# Recognition of a clostridial DUF2344 protein by a helical minibinder

The target, a DUF2344 domain-containing protein from Clostridia: MKLRMKFNKGRPVMFISHLDMIRTFERSFRRADLPLAFTQGFNPRPRISFTPALSVGITSSSEYMDVEFEETVSPEDAVTRLNAVLPEGIQIIKAETADNKIPLSVVNAATYMVKTALDEENPDELEKAINNLLNREEIIIEKSTKSGAKSVNIAPFIYNMKLLSNTNGTADICMEVSIGQQGSASPKLIIFELEKLLAKKLEIVSTHREEIFYLNENNKILPL

The starting binder, 63 residues long: MDILDLVEQYADEDDAEEIVSFIFNKMTEDDEFKEEIEEALYILVENGDYDKFEEVLEKYANK

Modelled complex:
Amino acid sequence: MKLRMKFNKGRPVMFISHLDMIRTFERSFRRADLPLAFTQGFNPRPRISFTPALSVGITSSSEYMDVEFEETVSPEDAVTRLNAVLPEGIQIIKAETADNKIPLSVVNAATYMVKTALDEENPDELEKAINNLLNREEIIIEKSTKSGAKSVNIAPFIYNMKLLSNTNGTADICMEVSIGQQGSASPKLIIFELEKLLAKKLEIVSTHREEIFYLNENNKILPL
Amino acid sequence: MDILDLVEQYADEDDAEEIVSFIFNKMTEDDEFKEEIEEALYILVENGDYDKFEEVLEKYANK
Repeated sequence: MKLRMKFNKGRPVMFISHLDMIRTFERSFRRADLPLAFTQGFNPRPRISFTPALSVGITSSSEYMDVEFEETVSPEDAVTRLNAVLPEGIQIIKAETADNKIPLSVVNAATYMVKTALDEENPDELEKAINNLLNREEIIIEKSTKSGAKSVNIAPFIYNMKLLSNTNGTADICMEVSIGQQGSASPKLIIFELEKLLAKKLEIVSTHREEIFYLNENNKILPL
Repeated sequence: MDILDLVEQYADEDDAEEIVSFIFNKMTEDDEFKEEIEEALYILVENGDYDKFEEVLEKYANK
């Protein structure tokens, strides 16, 4: 049977890699005495699938995994047992059967809350830069790869940005962006582009992923 | 040396996290992918050759 679990990734564990998160969950299922299913073959792997990876250094209140068990497991019992053994900074928020839900592989959008520190002189310039960036049809970045430089247009991957507050030398920016393999715009990259427009440093104080979801034209569908 | 270290030699840190996530998700969904990617990683370790690794990633990126 397969359960879908929503979990957080808090500050105590925000620098743990995706691979270390997988290892942490595998150990936790074992310590919780939950009958985790594994792949066949010489190198069995836990049958756990995740939404697109969260970058190291970003916290989240909305991450998801699908977990296959060898036996029927109560969602409520799984949550209780896992939360008893998970390390500080990781909690299972809720779990449901995965039946009749969107596949996690189609999740393609996220909202982030980014807190920045900025120069006290001209707070209105940040809002102007945000609007300028949103209205661009092209935002070309250069990526270095082992086979050479590659140009990528990230403008289609920025869906929305809002300046929620801009006081006391800090600014809170909400960003809605594409995530996943079809293309992405990371909050760090967006801040770098804003720095260019402002000709000023925008120090990132924190980045938090608020939601991830499937965006299909006009429809927003949450995994749970 | 683990898979993240190998992928970090191939790609930058953020791209490496995404590639690792893709590999482990896909291994749970596709036994044929699991066999092919494990063989590609063996070749990488033995020869320092990323060609098969890239080929397997590209083959399954659109499936």

The target's site spans a helix bearing His18, Leu19, Ile22 and Arg23, a loop leading through Arg45 and Arg47 into a strand at Ile48–Phe50, and a flank around Lys143 and Lys146. The binder meets it mainly with helix 2.

All structures and outcomes here are computed rather than measured, with each change judged from a prediction of the complex. Every mutant is made from, and compared with, the template, meaning the best design so far. Substitutions are always in the binder, and target residues are identified as such.

## Helix 2 and its neighbours

The first mutant is Glu17Phe + Glu18Lys + Lys34His. Glu17 hydrogen-bonds to the backbone of target His18, Glu18 grazes target Ser184, and Lys34 rests on target Thr39 while bonding to the backbone of target Asn43. Predicted affinity is lower, and the binder cannot be placed reliably. Phenylalanine's inability to replace Glu17's hydrogen bond may contribute.

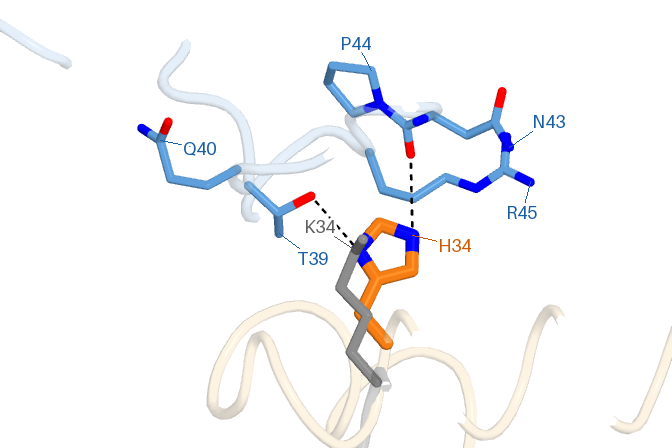
Lys34His beside target Thr39, Asn43 and Arg45, with the old side chain gray, the new one orange and target residues blue. Only one of the repeated predictions is pictured each time, with dashes for its possible hydrogen bonds; some don't hold up in repeat predictions, and the text doesn't count them.

Asp2Trp + Phe24Asn + Asn25Arg replaces a salt-bridge partner of target Arg23, a ring lying against target Leu19, Ile22 and Arg45, and an amide bonded to the backbone of target Phe50. The modelled interaction gets far weaker. No dependable pose emerges, plausibly because polar and hydrophobic anchors disappear together.

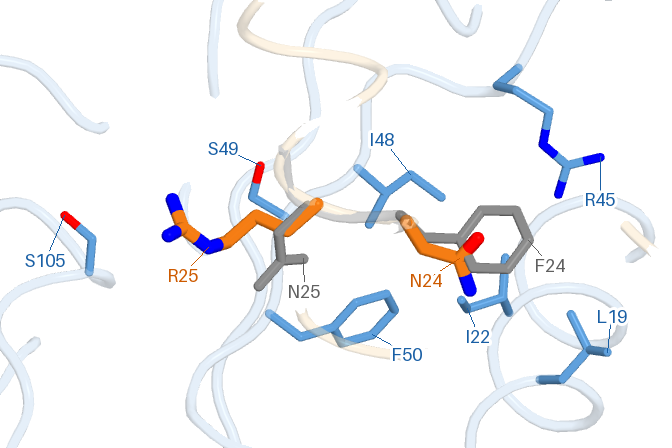
Phe24Asn + Asn25Arg, superimposed on the template's pose, near target Leu19, Ile22, Arg45 and Phe50.

In Glu13Asp + Glu38Asp, the original glutamates only brush target Val56 and Asn43, respectively. Predicted affinity is essentially unchanged, and the template stays. Asp13 makes no lasting contact and Asp38 remains marginal, suggesting that chain length matters little at these edges.

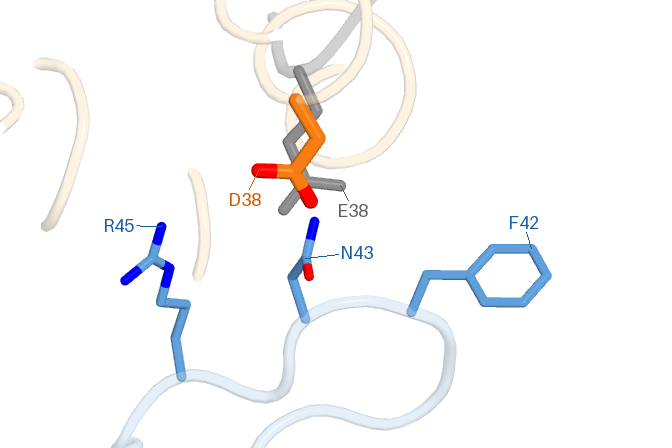
Glu38Asp near target Phe42, Asn43 and Arg45.

## Between the target's helix and strand

Phe24Tyr + Thr28Ser alters the ring beside target Ile22 and a threonine that touches target Arg47 and hydrogen-bonds to target Ser49. Predicted affinity is higher, and both substitutions enter the template. Tyr24 lies among target Ile22, Glu26, Ile48 and Phe50, hydrogen-bonding to the glutamate, while Ser28 bonds to the backbone of target Pro46 and Ile48. Tyrosine probably suits a greasy pocket with a polar rim, and serine may fit closer to the backbone, but their contributions cannot be separated.

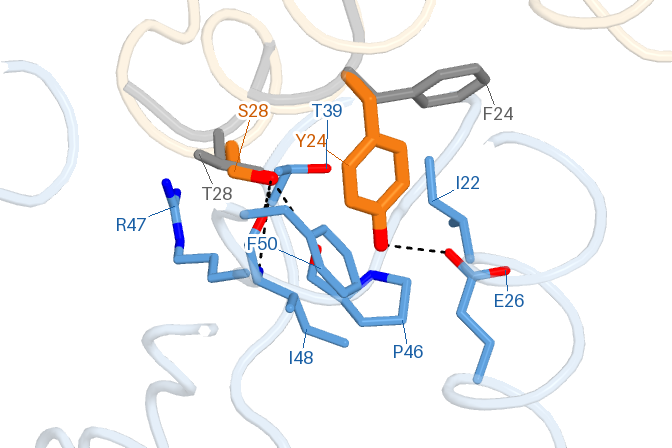
Phe24Tyr + Thr28Ser among target Ile22, Glu26, Pro46, Arg47, Ile48 and Phe50.

Next comes Asp5Glu + Phe22His + Glu29Ile + Lys34Leu. Asp5 pairs with target Arg23, Phe22 leans on target Gln181, Glu29 skims target Ser49, and Lys34 holds the target's Thr39–Asn43 loop. The modelled interaction weakens. Glu5 keeps the salt bridge, but the other new residues make only glancing contact, so lost packing at 22 or 34 may be responsible.

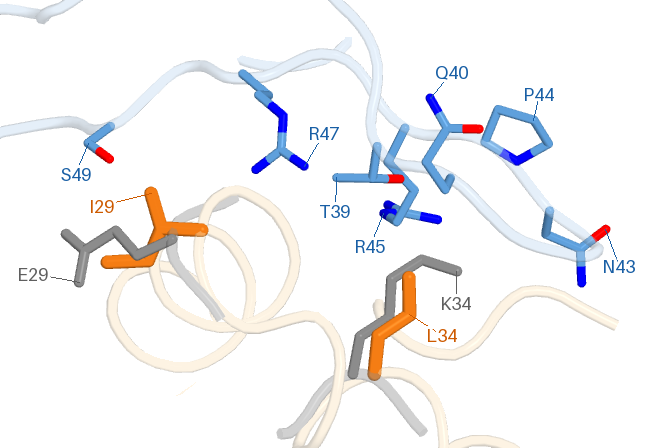
Lys34Leu + Glu29Ile near target Thr39, Asn43, Arg47 and Ser49.

Asp15Gln + Ser21Met + Glu29Ser + Glu54Gln changes Asp15, which pairs with target Lys143, and Ser21, which hydrogen-bonds to target His18; the glutamates make little or no contact. The result is lower predicted affinity. Gln15 disengages, and although Met21 reaches target His18, Ile22, Phe50 and Ala53, binder Glu17 loses its backbone partner. Extra packing apparently fails to repay the lost polar bonds.

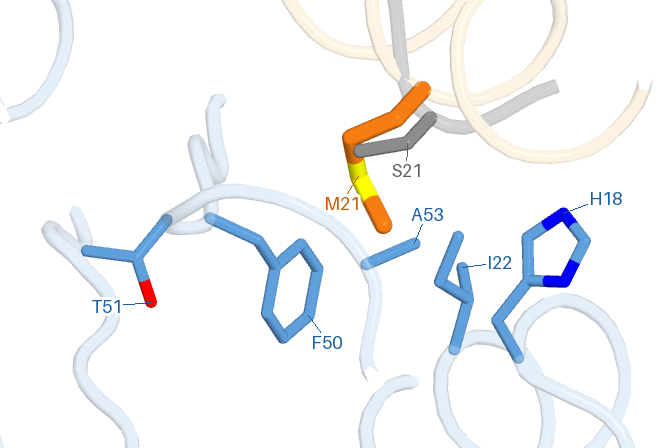
Ser21Met beside target His18, Ile22, Phe50 and Ala53.

## The lysine flank and the surface around target His18

In Ile23Val + Tyr50Arg + Ala61Lys, only Tyr50 starts with any contact, a faint one with target Lys146. The modelled interaction gets stronger, and all three substitutions are carried forward. Arg50 lies against target Lys146 despite their like charges, Lys61 grazes target Gln181, and Val23 stays off the interface. These contacts do not readily explain the gain.

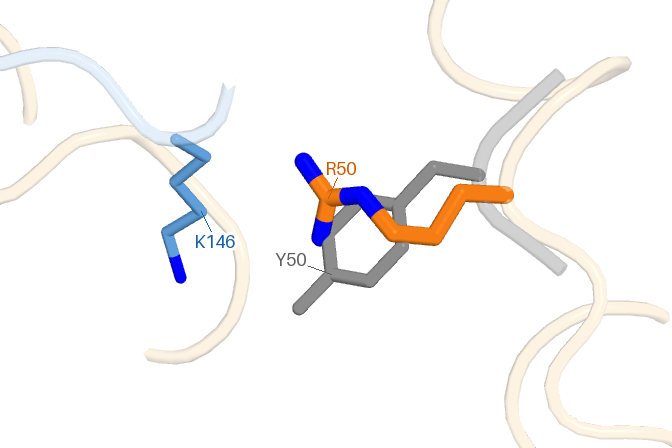
Tyr50Arg beside target Lys146.

Ser21Leu + Phe22Asn + Glu38Leu replaces the serine bonded to target His18, the ring on target Gln181 and an acid brushing target Asn43. Predicted affinity falls sharply. Leu21 sits against target Phe50, Pro52 and Ala53, while positions 22 and 38 keep their partners. As with Met21, Glu17 loses its bond to target His18, suggesting that bulk at 21 disrupts this polar cluster.

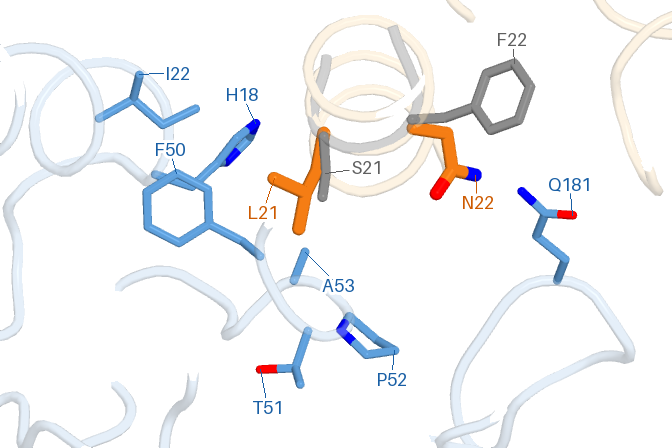
Ser21Leu + Phe22Asn near target His18, Phe50, Pro52, Ala53 and Gln181.

Asp12His + Glu17Ser exchanges acids that hydrogen-bond to the target backbone at Lys146 and His18, respectively. Binding is predicted to be weaker. His12 touches target Ser144 instead, Ser17 scarcely reaches the target, and binder Asp15 loses its salt bridge. Carboxylates accept hydrogen bonds from backbone amides well, which may explain the preference.

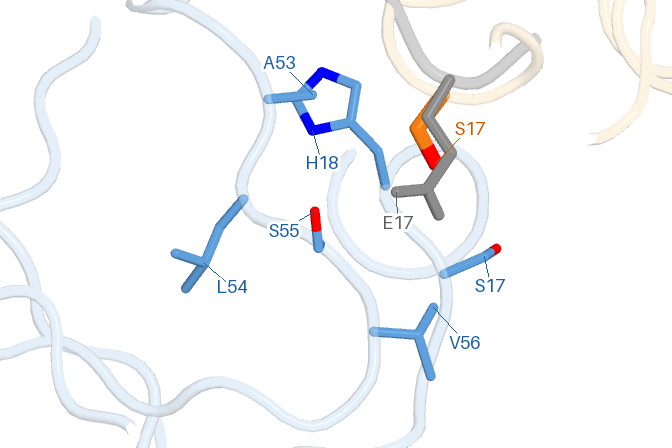
Glu17Ser near target Ser17, His18, Ala53 and Val56.

## Along the strand at target Ile48

Tyr24Phe + Ser28Thr + Arg50Lys + Lys61Ala involves residues that contact target Glu26, Ile48, Lys146 and, faintly, Gln181, in that order. The modelled interaction becomes much weaker. Phe24 keeps its hydrophobic neighbours but loses target Glu26, Thr28 retains serine's contacts, and contact at 50 and 61 fades. The missing tyrosine hydroxyl is a likely cause, though it is not tested alone.

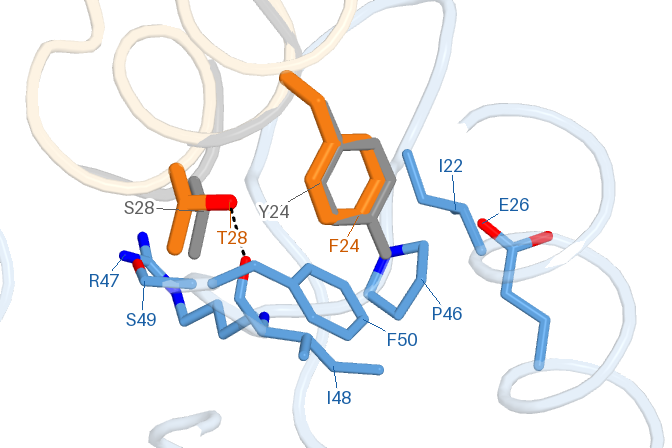
Tyr24Phe + Ser28Thr among target Ile22, Glu26, Arg47, Ile48 and Phe50.

With Asp5Glu + Ser28Val, the residues replaced are the aspartate paired with target Arg23 and the serine bonded to target Arg47 and Ile48. Predicted affinity drops. Glu5 preserves the salt bridge, whereas Val28 touches target Arg47 without hydrogen bonding, which points toward position 28.

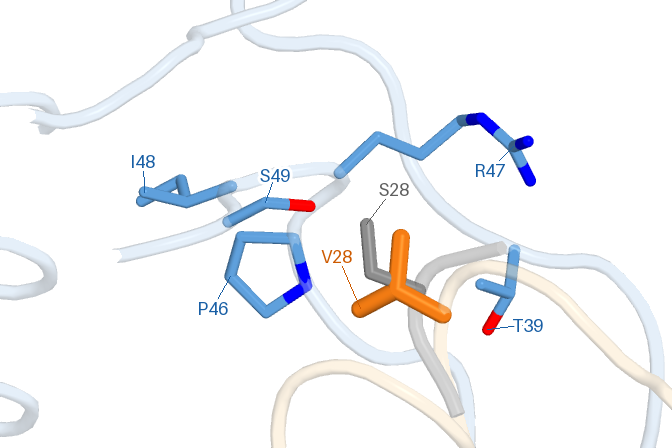
Ser28Val beside target Pro46, Arg47 and Ile48.

Asp15Glu + Ser28Val + Lys61Ala changes the same serine, together with the partner of target Lys143 and the lysine near target Gln181. This mutant also has lower predicted affinity. Glu15 maintains the ion pair, Ala61 loses contact, and Val28 again forms no hydrogen bond. The recurrence supports a role for serine's hydroxyl.

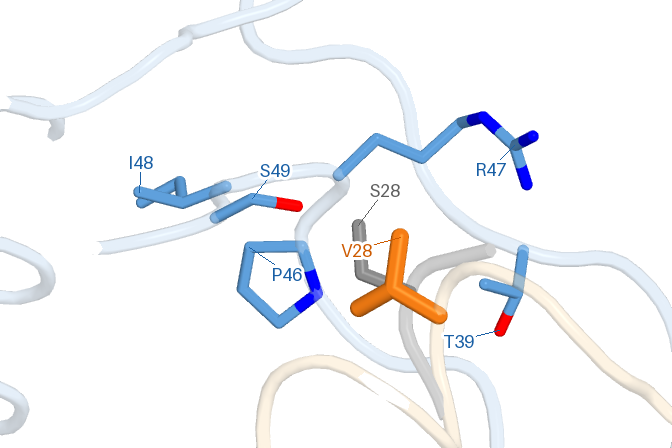
Ser28Val with target Thr39 and Pro46–Ser49.

In Leu4Glu + Ser28Tyr + Lys34Asp, Leu4 begins against target Leu19 and Arg45, Ser28 on the target strand, and Lys34 on the preceding target loop. The computed interaction is far weaker. The binder shifts: Tyr28 bonds to target Glu68, Glu4 and Asp34 disengage, and Asp2 and Asp5 lose their salt bridges. A bulky ring at 28, or charge beside target Leu19, could drive the displacement.

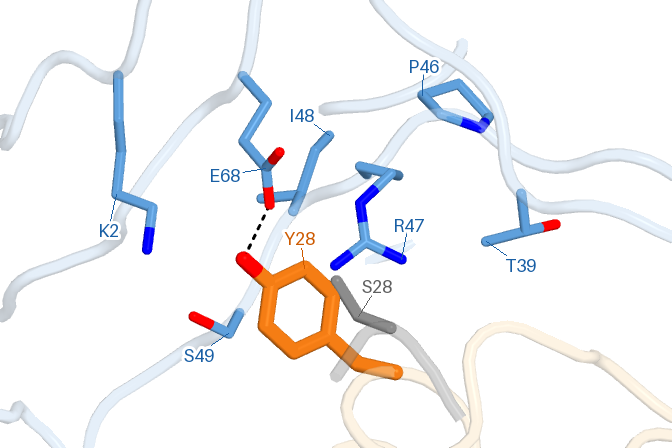
Ser28Tyr near target Arg47, Ile48, Ser49 and Glu68.

Leu4Ala + Tyr24Leu + Glu38Asn shortens the leucine on target Leu19 and Arg45, the pocket-filling tyrosine and the marginal acid near target Asn43. Predicted affinity is much lower. Ala4 still touches target Leu19 and Asn38 stays peripheral, but Leu24 no longer reaches target Glu26, Ile48 or Phe50. Hydrophobicity alone seems insufficient for this pocket.

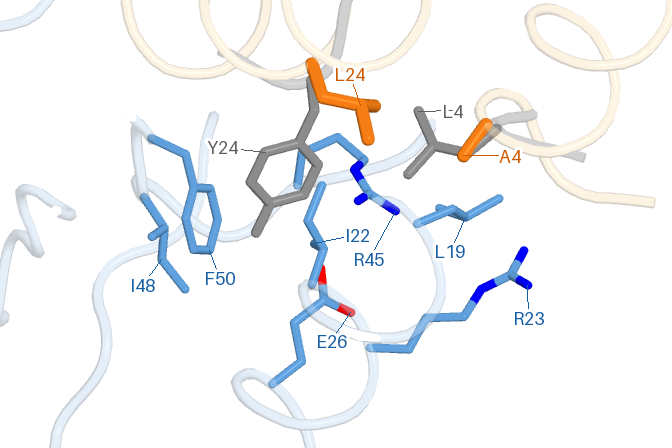
Tyr24Leu + Leu4Ala among target Leu19, Ile22, Glu26, Arg45 and Phe50.

Ser28Thr + Arg50Tyr restores the starting residues where serine bonds to target Ile48 and arginine meets target Lys146. The modelled interaction loses strength. Thr28 keeps the same bonds and Tyr50 still lies against the lysine, so the contacts leave this loss unexplained.

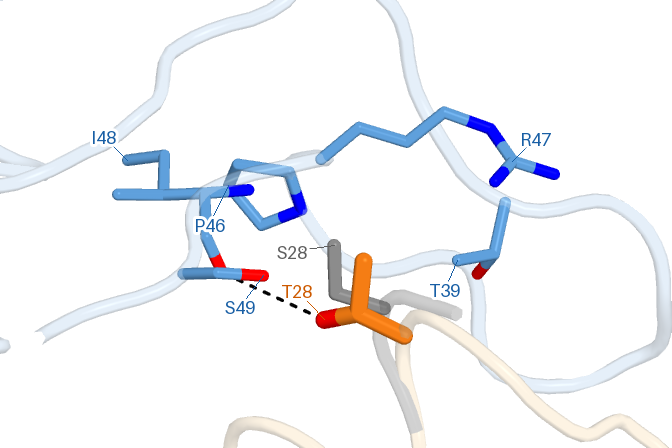
Ser28Thr beside target Arg47, Ile48 and Ser49.

## Helix 3 and the loop at target Thr39

Ile3Val + Ala16Lys + Lys34Ala + Val45Ala replaces the lysine on target Thr39 and Asn43; Ile3 merely brushes target Arg45, and Ala16 and Val45 have no stable partner. Predicted affinity rises, and this mutant becomes the template. Ala34 only grazes target Arg45, and the other new residues make no lasting contact. Elsewhere, binder Glu8 gains a hydrogen bond to target Ser17, and the backbone of binder Tyr10 bonds to target Lys146. The benefit may be indirect, through a resettling of helix 1, and cannot be assigned to one substitution.

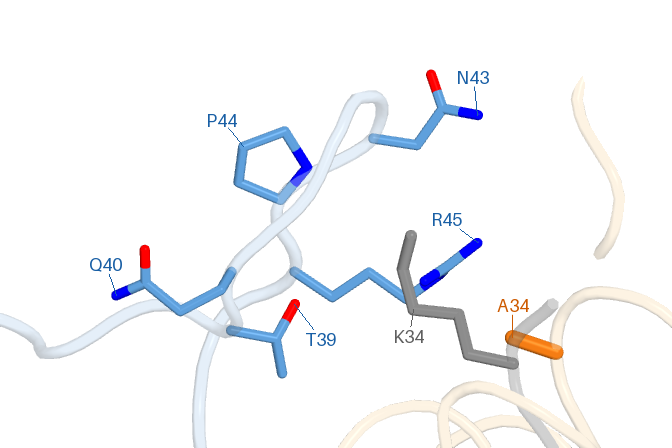
Lys34Ala near target Thr39, Asn43 and Arg45.

## The assembled interface

The best design carries Ile3Val + Ala16Lys + Ile23Val + Phe24Tyr + Thr28Ser + Lys34Ala + Val45Ala + Tyr50Arg + Ala61Lys. Its interface is confidently modelled, and its predicted affinity is far higher than the starting binder's.

Its sequence: MDVLDLVEQYADEDDKEEIVSFVYNKMSEDDEFAEEIEEALYILAENGDRDKFEEVLEKYKNK

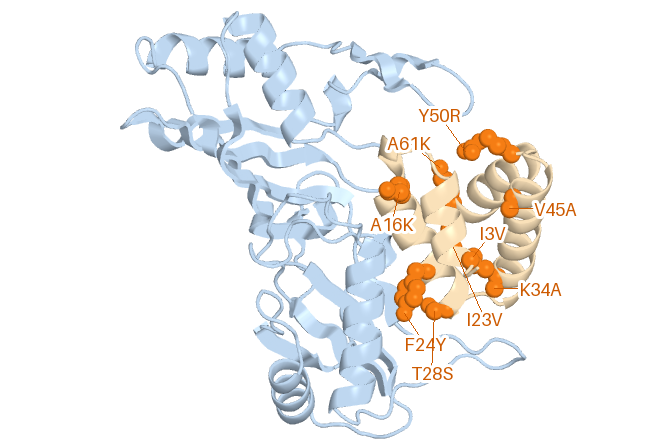
The final complex, with the target pale blue, the binder pale orange and side chains that differ from the start as orange spheres.

Because substitutions come in groups, preferences at single positions remain inferences. The predictions favor an interface centred on helix 2: tyrosine at 24 to fill the hydrophobic pocket and bond to target Glu26, serines at 21 and 28 against target His18 and Ile48, and Glu17 and Asn25 bonded to the target backbone. Around this core, they favor acids at 2 and 5 facing target Arg23, acids at 12 and 15 on the lysine flank, and leucine at 4 against target Leu19. Arg50 and Lys61 accompany higher predicted affinity for unclear reasons, while Lys34 appears dispensable.

The predictions disfavor larger side chains at 21 or 28, loss of the ring or hydroxyl at 24, and removal of the acids that bond to the target, even when the replacements add packing.